Client: My target is a bacterial MaoC-like domain-containing protein: MTESRLARRQGLFFEDFIIGDQTESVGRTITEADIVNFAGLSGDYNLIHTDAEYSKRQMFGQRVAHGLLVLSIASGLAVRLGFMEDTILAFRGLEWKFNAPVFIGDTIRVRVTVEATKPVPRLGGGIVTLKMEVVNQKDEVVNRGTWEVVCKARGG

The starting design is a 91-residue minibinder: GKARFAQYQEYFDDASDMLKWYYRQLAEAVPENAGGGTGFDPDEARELMAQLKELRKEYRAAKKAGDEDNEELLDEIMDVVERAAAVLRKR

A model of the two together, with the target as the first chain:
Amino acid sequence: MTESRLARRQGLFFEDFIIGDQTESVGRTITEADIVNFAGLSGDYNLIHTDAEYSKRQMFGQRVAHGLLVLSIASGLAVRLGFMEDTILAFRGLEWKFNAPVFIGDTIRVRVTVEATKPVPRLGGGIVTLKMEVVNQKDEVVNRGTWEVVCKARGG
Amino acid sequence: GKARFAQYQEYFDDASDMLKWYYRQLAEAVPENAGGGTGFDPDEARELMAQLKELRKEYRAAKKAGDEDNEELLDEIMDVVERAAAVLRKR
Repeated sequence: MTESRLARRQGLFFEDFIIGDQTESVGRTITEADIVNFAGLSGDYNLIHTDAEYSKRQMFGQRVAHGLLVLSIASGLAVRLGFMEDTILAFRGLEWKFNAPVFIGDTIRVRVTVEATKPVPRLGGGIVTLKMEVVNQKDEVVNRGTWEVVCKARGG
Repeated sequence: GKARFAQYQEYFDDASDMLKWYYRQLAEAVPENAGGGTGFDPDEARELMAQLKELRKEYRAAKKAGDEDNEELLDEIMDVVERAAAVLRKR
């Protein structure tokens, strides 16, 4: 399979993950459009997300992003890092905590750390546990958690 | 107490995170609003910062002791946080 250098993307195989390895994504600015689109997708039109005048009188003084929108954007930022290209068999599960609000105009990035690996030969690879931190432009952690992914072995 | 805090739990894991966040917002707002011309009161902001800091120490001690759902403490925290929010809305 001869492929363009522009098309050559290869993620890490299970054996390539090193516990303690860490990287950060590029930034992604949260926009009003993101909130509007997520409200439409999810059906979550709670006024704190969608009504600017109502939100001026509430706890943050402005609209706040849905917690699940931030998680969703974080997943896209992690995918863009490339280490999961063509090697992830499944997104097995996650634990997630919301630690601070995210607003329109905030820029987030994701910090990914390899926390654990566990071979599972019957799956043709293993389970990689990733520590995930979503960090804003002020270097505050706004979300944190762990993701478990099933990653294929080299030759598997 | 716990019921008042619950509406913030989508955004803050616990009251310690919330207290830290409001402290930082006030700390940032003080120099940005020193010139006046808004309703923002930097002296009130500094007073609230001191209260938030003390309450965070009290909450962390309570959590360590297994008493993080202390209703009186959580009500005191929410009173100060709501005052902080009102001050910040005047920026």

How does it sit?

Consultant: All structures and outcomes here come from computation, not measurement. The binder's loop residues Tyr11 and Phe12 lie on a hydrophobic target patch formed by Met59, Phe60, Val64, Ala100 and Pro101, and the loop's backbone hydrogen-bonds to target Phe98 and Ala100. Trp21, in the binder's second helix, extends the contact to target Phe103, while polar side chains engage the edges.

Client: Would you kindly tell me whether the binder variant Phe12→Leu/Arg24→Tyr is predicted to improve on the start?

Consultant: No, it is a large predicted step backward. Phe12 originally covers target Phe60, Ala100 and Pro101, and Arg24, in the second helix, forms a salt bridge with target Glu140. The variant has no reliable placement, and either loss could be responsible.

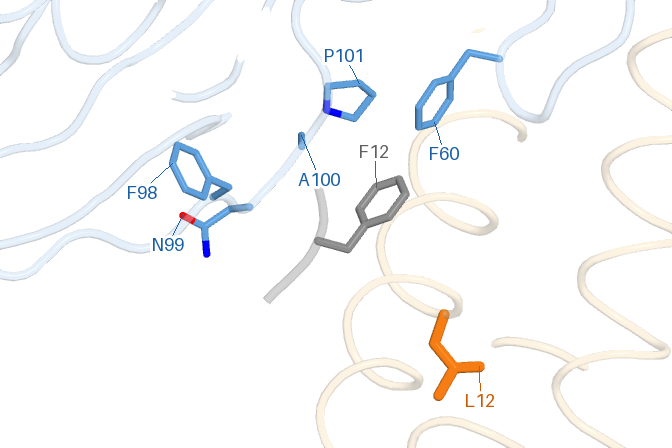
Phe12→Leu is overlaid on the earlier pose, with the old side chain gray, the new one orange and target residues, including Phe60 and Pro101, blue. Only one of the repeated predictions is pictured each time, with dashes for its possible hydrogen bonds; the text follows the consensus of the predictions, so the two can differ.

Client: Is Tyr22→Ile/Glu28→Asp an improvement over the running best?

Consultant: No, it's predicted to be on par. In the second helix, Ile22 loses tyrosine's hydrogen bond to the target Met59 backbone, though binder Met18 now meets that methionine, perhaps compensating. The shorter Asp28 keeps the salt bridge to target Lys138. The start remains the running best.

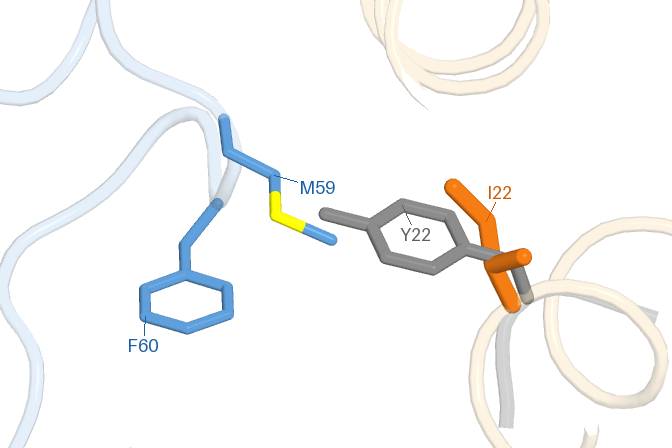
Tyr22→Ile appears beside target Met59 and Phe60.

Client: Tyr8→Ser/Glu10→Val: good idea or bad idea for binding?

Consultant: Bad idea; predicted binding drops sharply. Tyr8, in the first helix, rests against target Met59, while loop residue Glu10 grazes target His49, Gly67 and Phe98. Serine may be too small to supply tyrosine's contact, but the variant's position is too uncertain to tell.

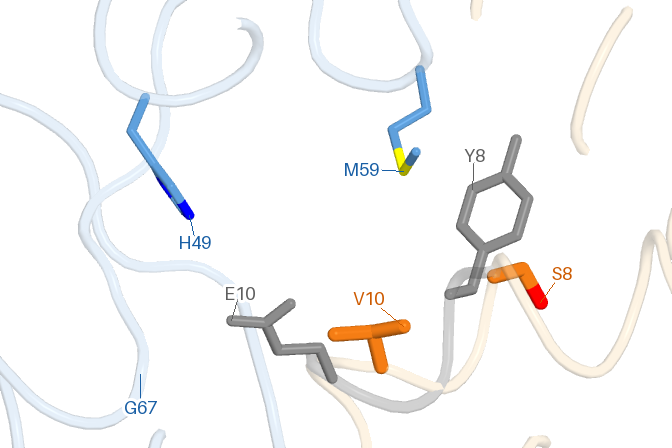
Tyr8→Ser/Glu10→Val is overlaid on the earlier pose near target His49, Met59 and Gly67.

Client: Is Glu10→Ile/Arg24→Thr an improvement or a regression?

Consultant: A large predicted regression, with no dependable binding arrangement. Threonine cannot reproduce arginine's salt bridge to target Glu140, and isoleucine puts a branched, nonpolar side chain in the loop. Either might matter.

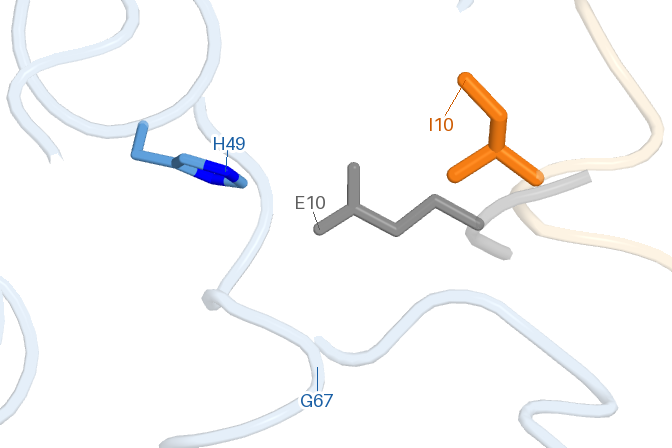
Glu10→Ile is shown with target His49 and Gly67.

Client: Rate Tyr11→Phe/Tyr22→Met: helps, hurts, or neutral?

Consultant: It helps, as modelled. Phe11 keeps tyrosine's backbone hydrogen bond and its contacts with target Phe60 and Val64, trading target Met59 for Ile48, His49 and Pro101. Without the hydroxyl, the ring may fit this largely nonpolar pocket better. Met22 swaps a hydrogen bond for nonpolar contact with target Met59, joined by binder Met18. Both replacements carry forward.

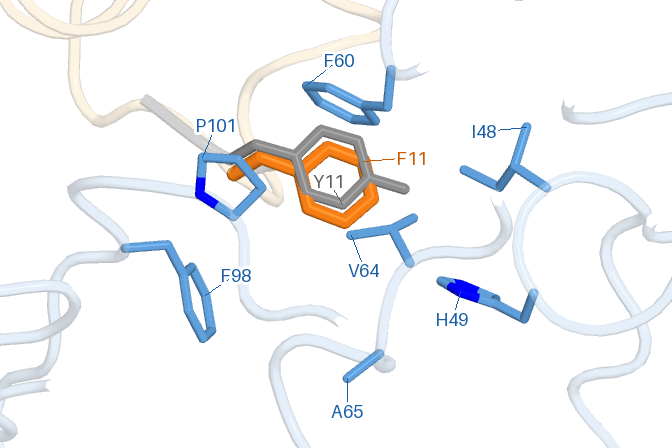
Tyr11→Phe sits among target Ile48, His49, Phe60, Val64 and Pro101.

Client: Is it true, as my colleague thinks, that Phe11→His/Gly39→Pro binds more poorly than the running best?

Consultant: Yes, the prediction agrees with your colleague. His11 keeps the backbone hydrogen bond but loses target Ile48 and His49, suggesting that a smaller, polar ring fills the pocket less well. Binder loop position 39 makes no lasting target contact either way.

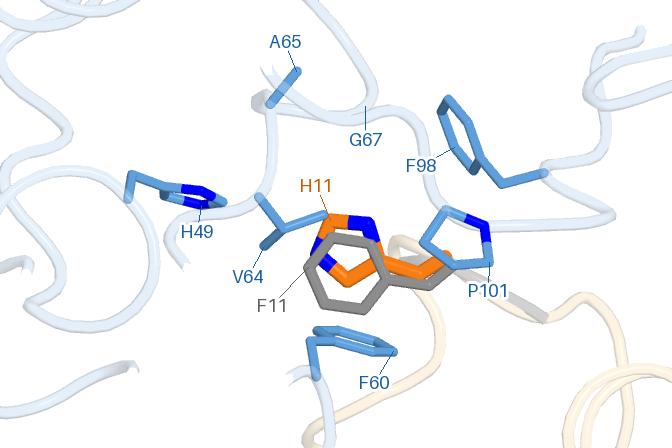
Phe11→His appears with target His49, Phe60, Val64 and Pro101.

Client: Would you let me know whether Phe11→Tyr/Arg24→Phe improves on the running best?

Consultant: No, a step backward is predicted. Restoring the hydroxyl at position 11 accompanies the loss of contact with target Ile48. Phe24 gives up the salt bridge to target Glu140 and finds no stable partner, so both replacements may contribute.

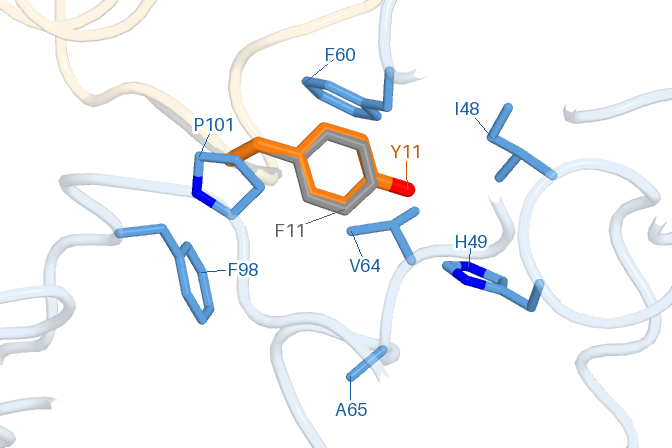
Phe11→Tyr is shown near target Ile48, His49 and Phe60.

Client: Is Phe12→Ser/Met22→Glu an improvement?

Consultant: No, it's a large computed step backward, and the binder cannot be placed with confidence. Serine removes the ring lying against target Phe60 and Pro101, while glutamate puts charge where Met22 meets target Met59. Both plausibly suit this greasy surface poorly.

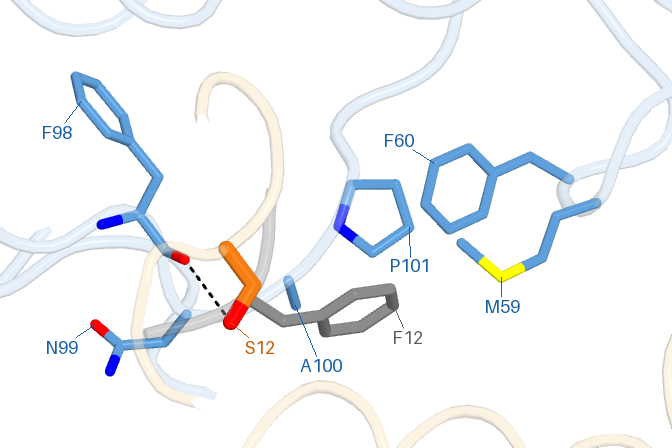
Phe12→Ser appears beside target Phe60, Ala100 and Pro101.

Client: Phe12→Tyr/Asp17→Glu: good idea or bad?

Consultant: Bad; expected binding falls steeply. Tyr12 gains target Met59 but loses target Ala100 and the running best's backbone hydrogen bond to target Phe98, so the hydroxyl may displace the loop. In the second helix, Asp17 hydrogen-bonds to target Asn99, which the longer Glu17 only brushes.

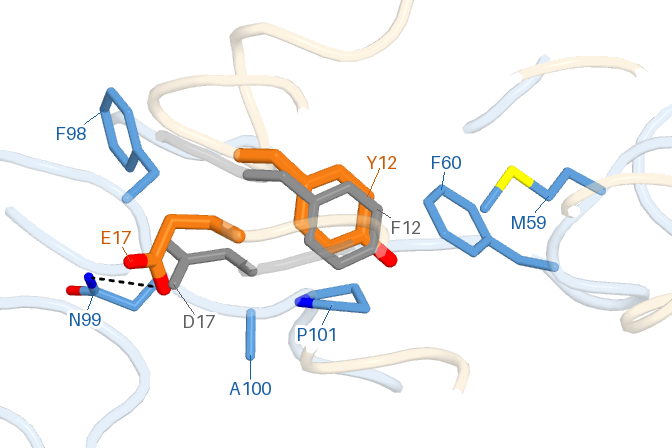
Phe12→Tyr/Asp17→Glu is shown with target Met59, Phe98, Asn99 and Ala100.

Client: In terms of binding, is Tyr8→Leu/Phe12→Leu an improvement or a regression?

Consultant: A large regression in the prediction. Leu8 retains target Met59 and adds Phe60. Leu12 keeps target Phe60 and the backbone hydrogen bond, but no longer reaches target Ala100 or Pro101. A flat ring may be needed to span that patch.

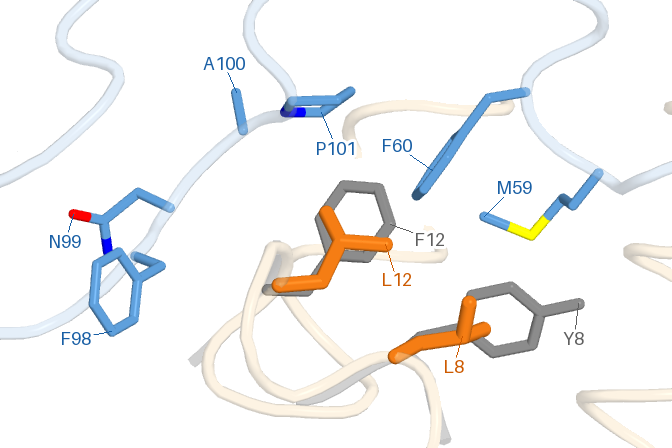
Tyr8→Leu/Phe12→Leu appears near target Met59, Phe60 and Pro101.

Client: Rate Phe12→Tyr/Arg89→Ala: helps, hurts, or neutral?

Consultant: It hurts predicted binding badly, leaving no trustworthy placement. Alanine cannot make the hydrogen bond from Arg89, in the fourth helix, to the target Gln58 backbone, and tyrosine again adds a hydroxyl to a ring facing nonpolar residues. Their effects cannot be separated.

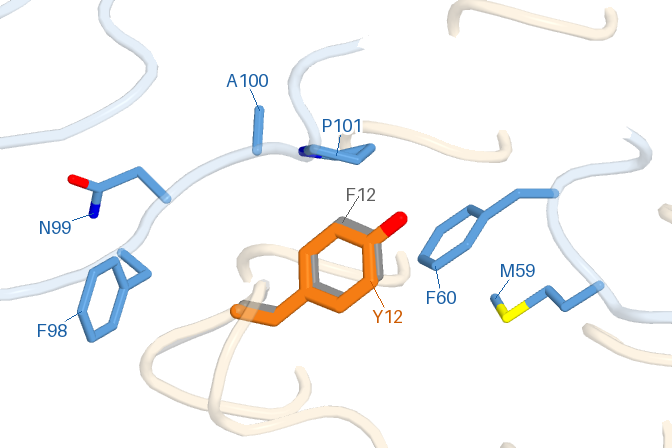
Phe12→Tyr is drawn with target Phe60, Ala100 and Pro101.

Client: My colleague thinks Asp13→Thr/Ser16→Asp binds more poorly than the running best. Is that true?

Consultant: No, it is predicted to bind more strongly. Loop residue Thr13 gives up the salt bridge to target Lys97 but still lies against it. It keeps the backbone pairing with target Phe98 and adds a side-chain hydrogen bond to that backbone, possibly steadying the loop. Position 16, in the second helix, has no persistent target contact before or after, but could act indirectly. Both replacements carry forward.

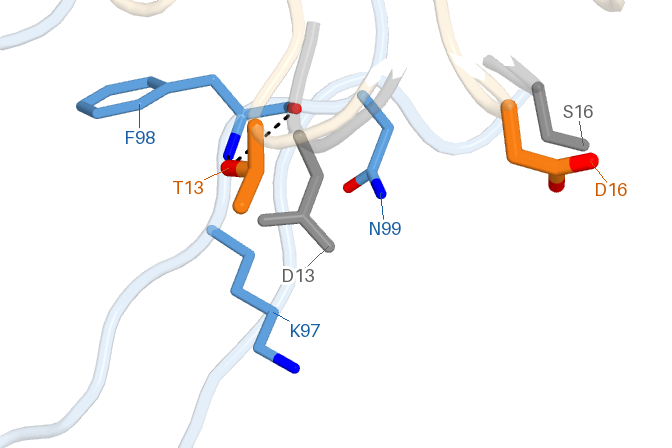
Asp13→Thr/Ser16→Asp appears with target Lys97, Phe98 and Asn99.

Client: Would you tell me whether Phe12→Tyr/Glu82→Arg improves on this running best?

Consultant: No, it is modelled as a large step backward. Tyr12 again trades target Ala100 for Met59. Glu82, in the fourth helix, only skims target Met59, and Arg82 makes no consistent contact, so suspicion falls mainly on the tyrosine.

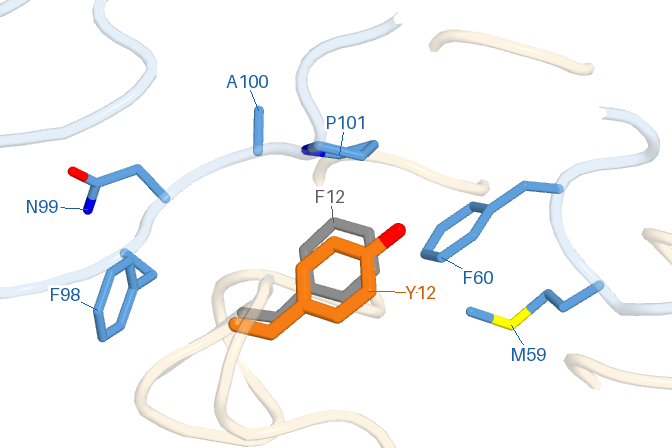
Phe12→Tyr is shown beside target Met59, Phe60 and Ala100.

Client: Is Glu10→Ile/Ala85→Gly an improvement?

Consultant: No, it's a large predicted step backward. Despite the like charge of nearby target Asp44, Glu10 now nestles against target His66 and Gly67, hydrogen-bonding to the latter's backbone. Ile10 cannot make that bond and meets target Phe98 instead, while binder Phe11 loses target Pro101. Gly85 gives up most of alanine's contact with target Met59 and may loosen the fourth helix.

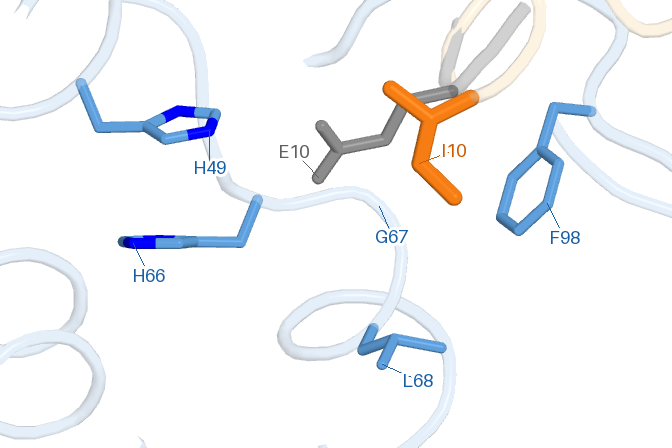
Glu10→Ile appears with target His66, Gly67 and Phe98.

Client: Asp17→Asn/Ala85→Met: good idea or bad?

Consultant: Bad; computed binding drops. Asn17 still touches target Asn99 but loses the hydrogen bond. Met85 keeps target Met59 and adds Phe60, so the extra contact either doesn't help or fails to compensate.

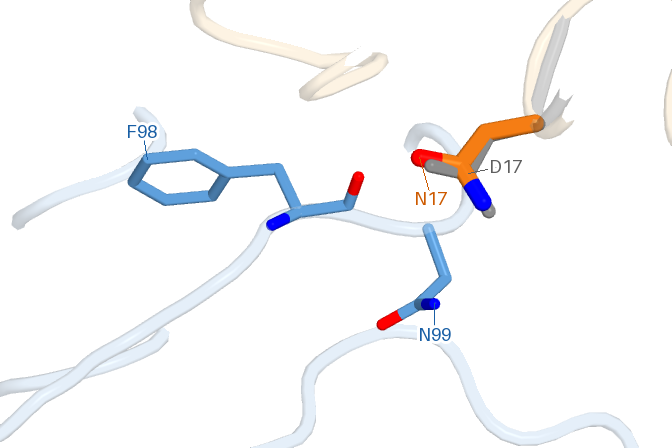
Asp17→Asn is shown next to target Phe98 and Asn99.

Client: Is Phe11→Asn/Phe12→Tyr an improvement or a regression?

Consultant: A large predicted regression, with no convincing bound position. Asparagine removes the ring that meets target His49, Phe60, Val64 and Pro101, and tyrosine makes its neighbour more polar, probably undermining the central hydrophobic contact.

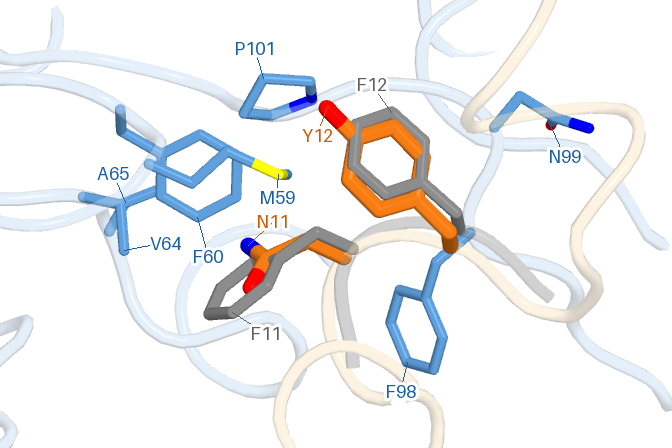
Phe11→Asn/Phe12→Tyr appears among target Phe60, Val64 and Pro101.

Client: Which design is best overall?

Consultant: The one carrying Tyr11→Phe/Asp13→Thr/Ser16→Asp/Tyr22→Met, which has a confidently modelled interface and is predicted to bind far better than the start: GKARFAQYQEFFTDADDMLKWMYRQLAEAVPENAGGGTGFDPDEARELMAQLKELRKEYRAAKKAGDEDNEELLDEIMDVVERAAAVLRKR

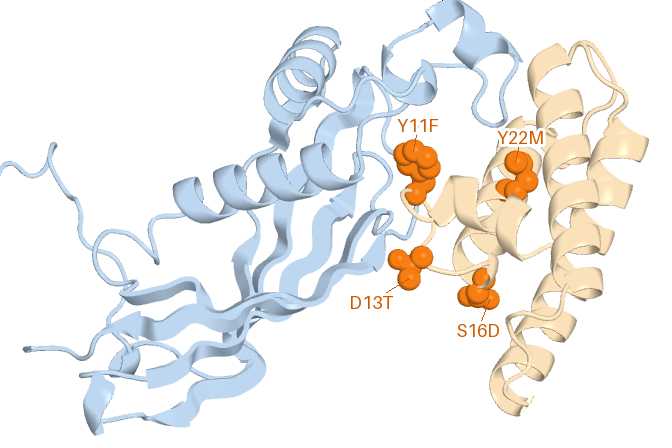
The final complex shows the target in pale blue and the binder in pale orange, with side chains that differ from the start as orange spheres.

Client: What does this target want from a binder?

Consultant: The predictions favor phenylalanines at binder positions 11 and 12, against target Phe60 and Pro101, in a loop that hydrogen-bonds to the target backbone at Phe98 and Ala100. Around them, they favor hydrogen-bonding side chains: Glu10, Thr13 and Asp17, facing target Gly67, Phe98 and Asn99 respectively. In the best model, binder Trp21 broadens the aromatic contact, while Tyr8, Met18, Val81 and Ala85 surround target Met59. At the rim, binder Arg89 reaches the target Gln58 backbone, and either acidic residue at position 28 pairs with target Lys138.

The predictions disfavor more polar residues at binder position 11, leucine, serine or tyrosine at 12, branched nonpolar residues at 10, and glutamate or asparagine at 17. Every variant replacing binder Arg24 also fares worse, although its salt bridge is absent from the best model. Because the replacements all come in pairs, these preferences are inferences, with keeping Phe12 the best supported.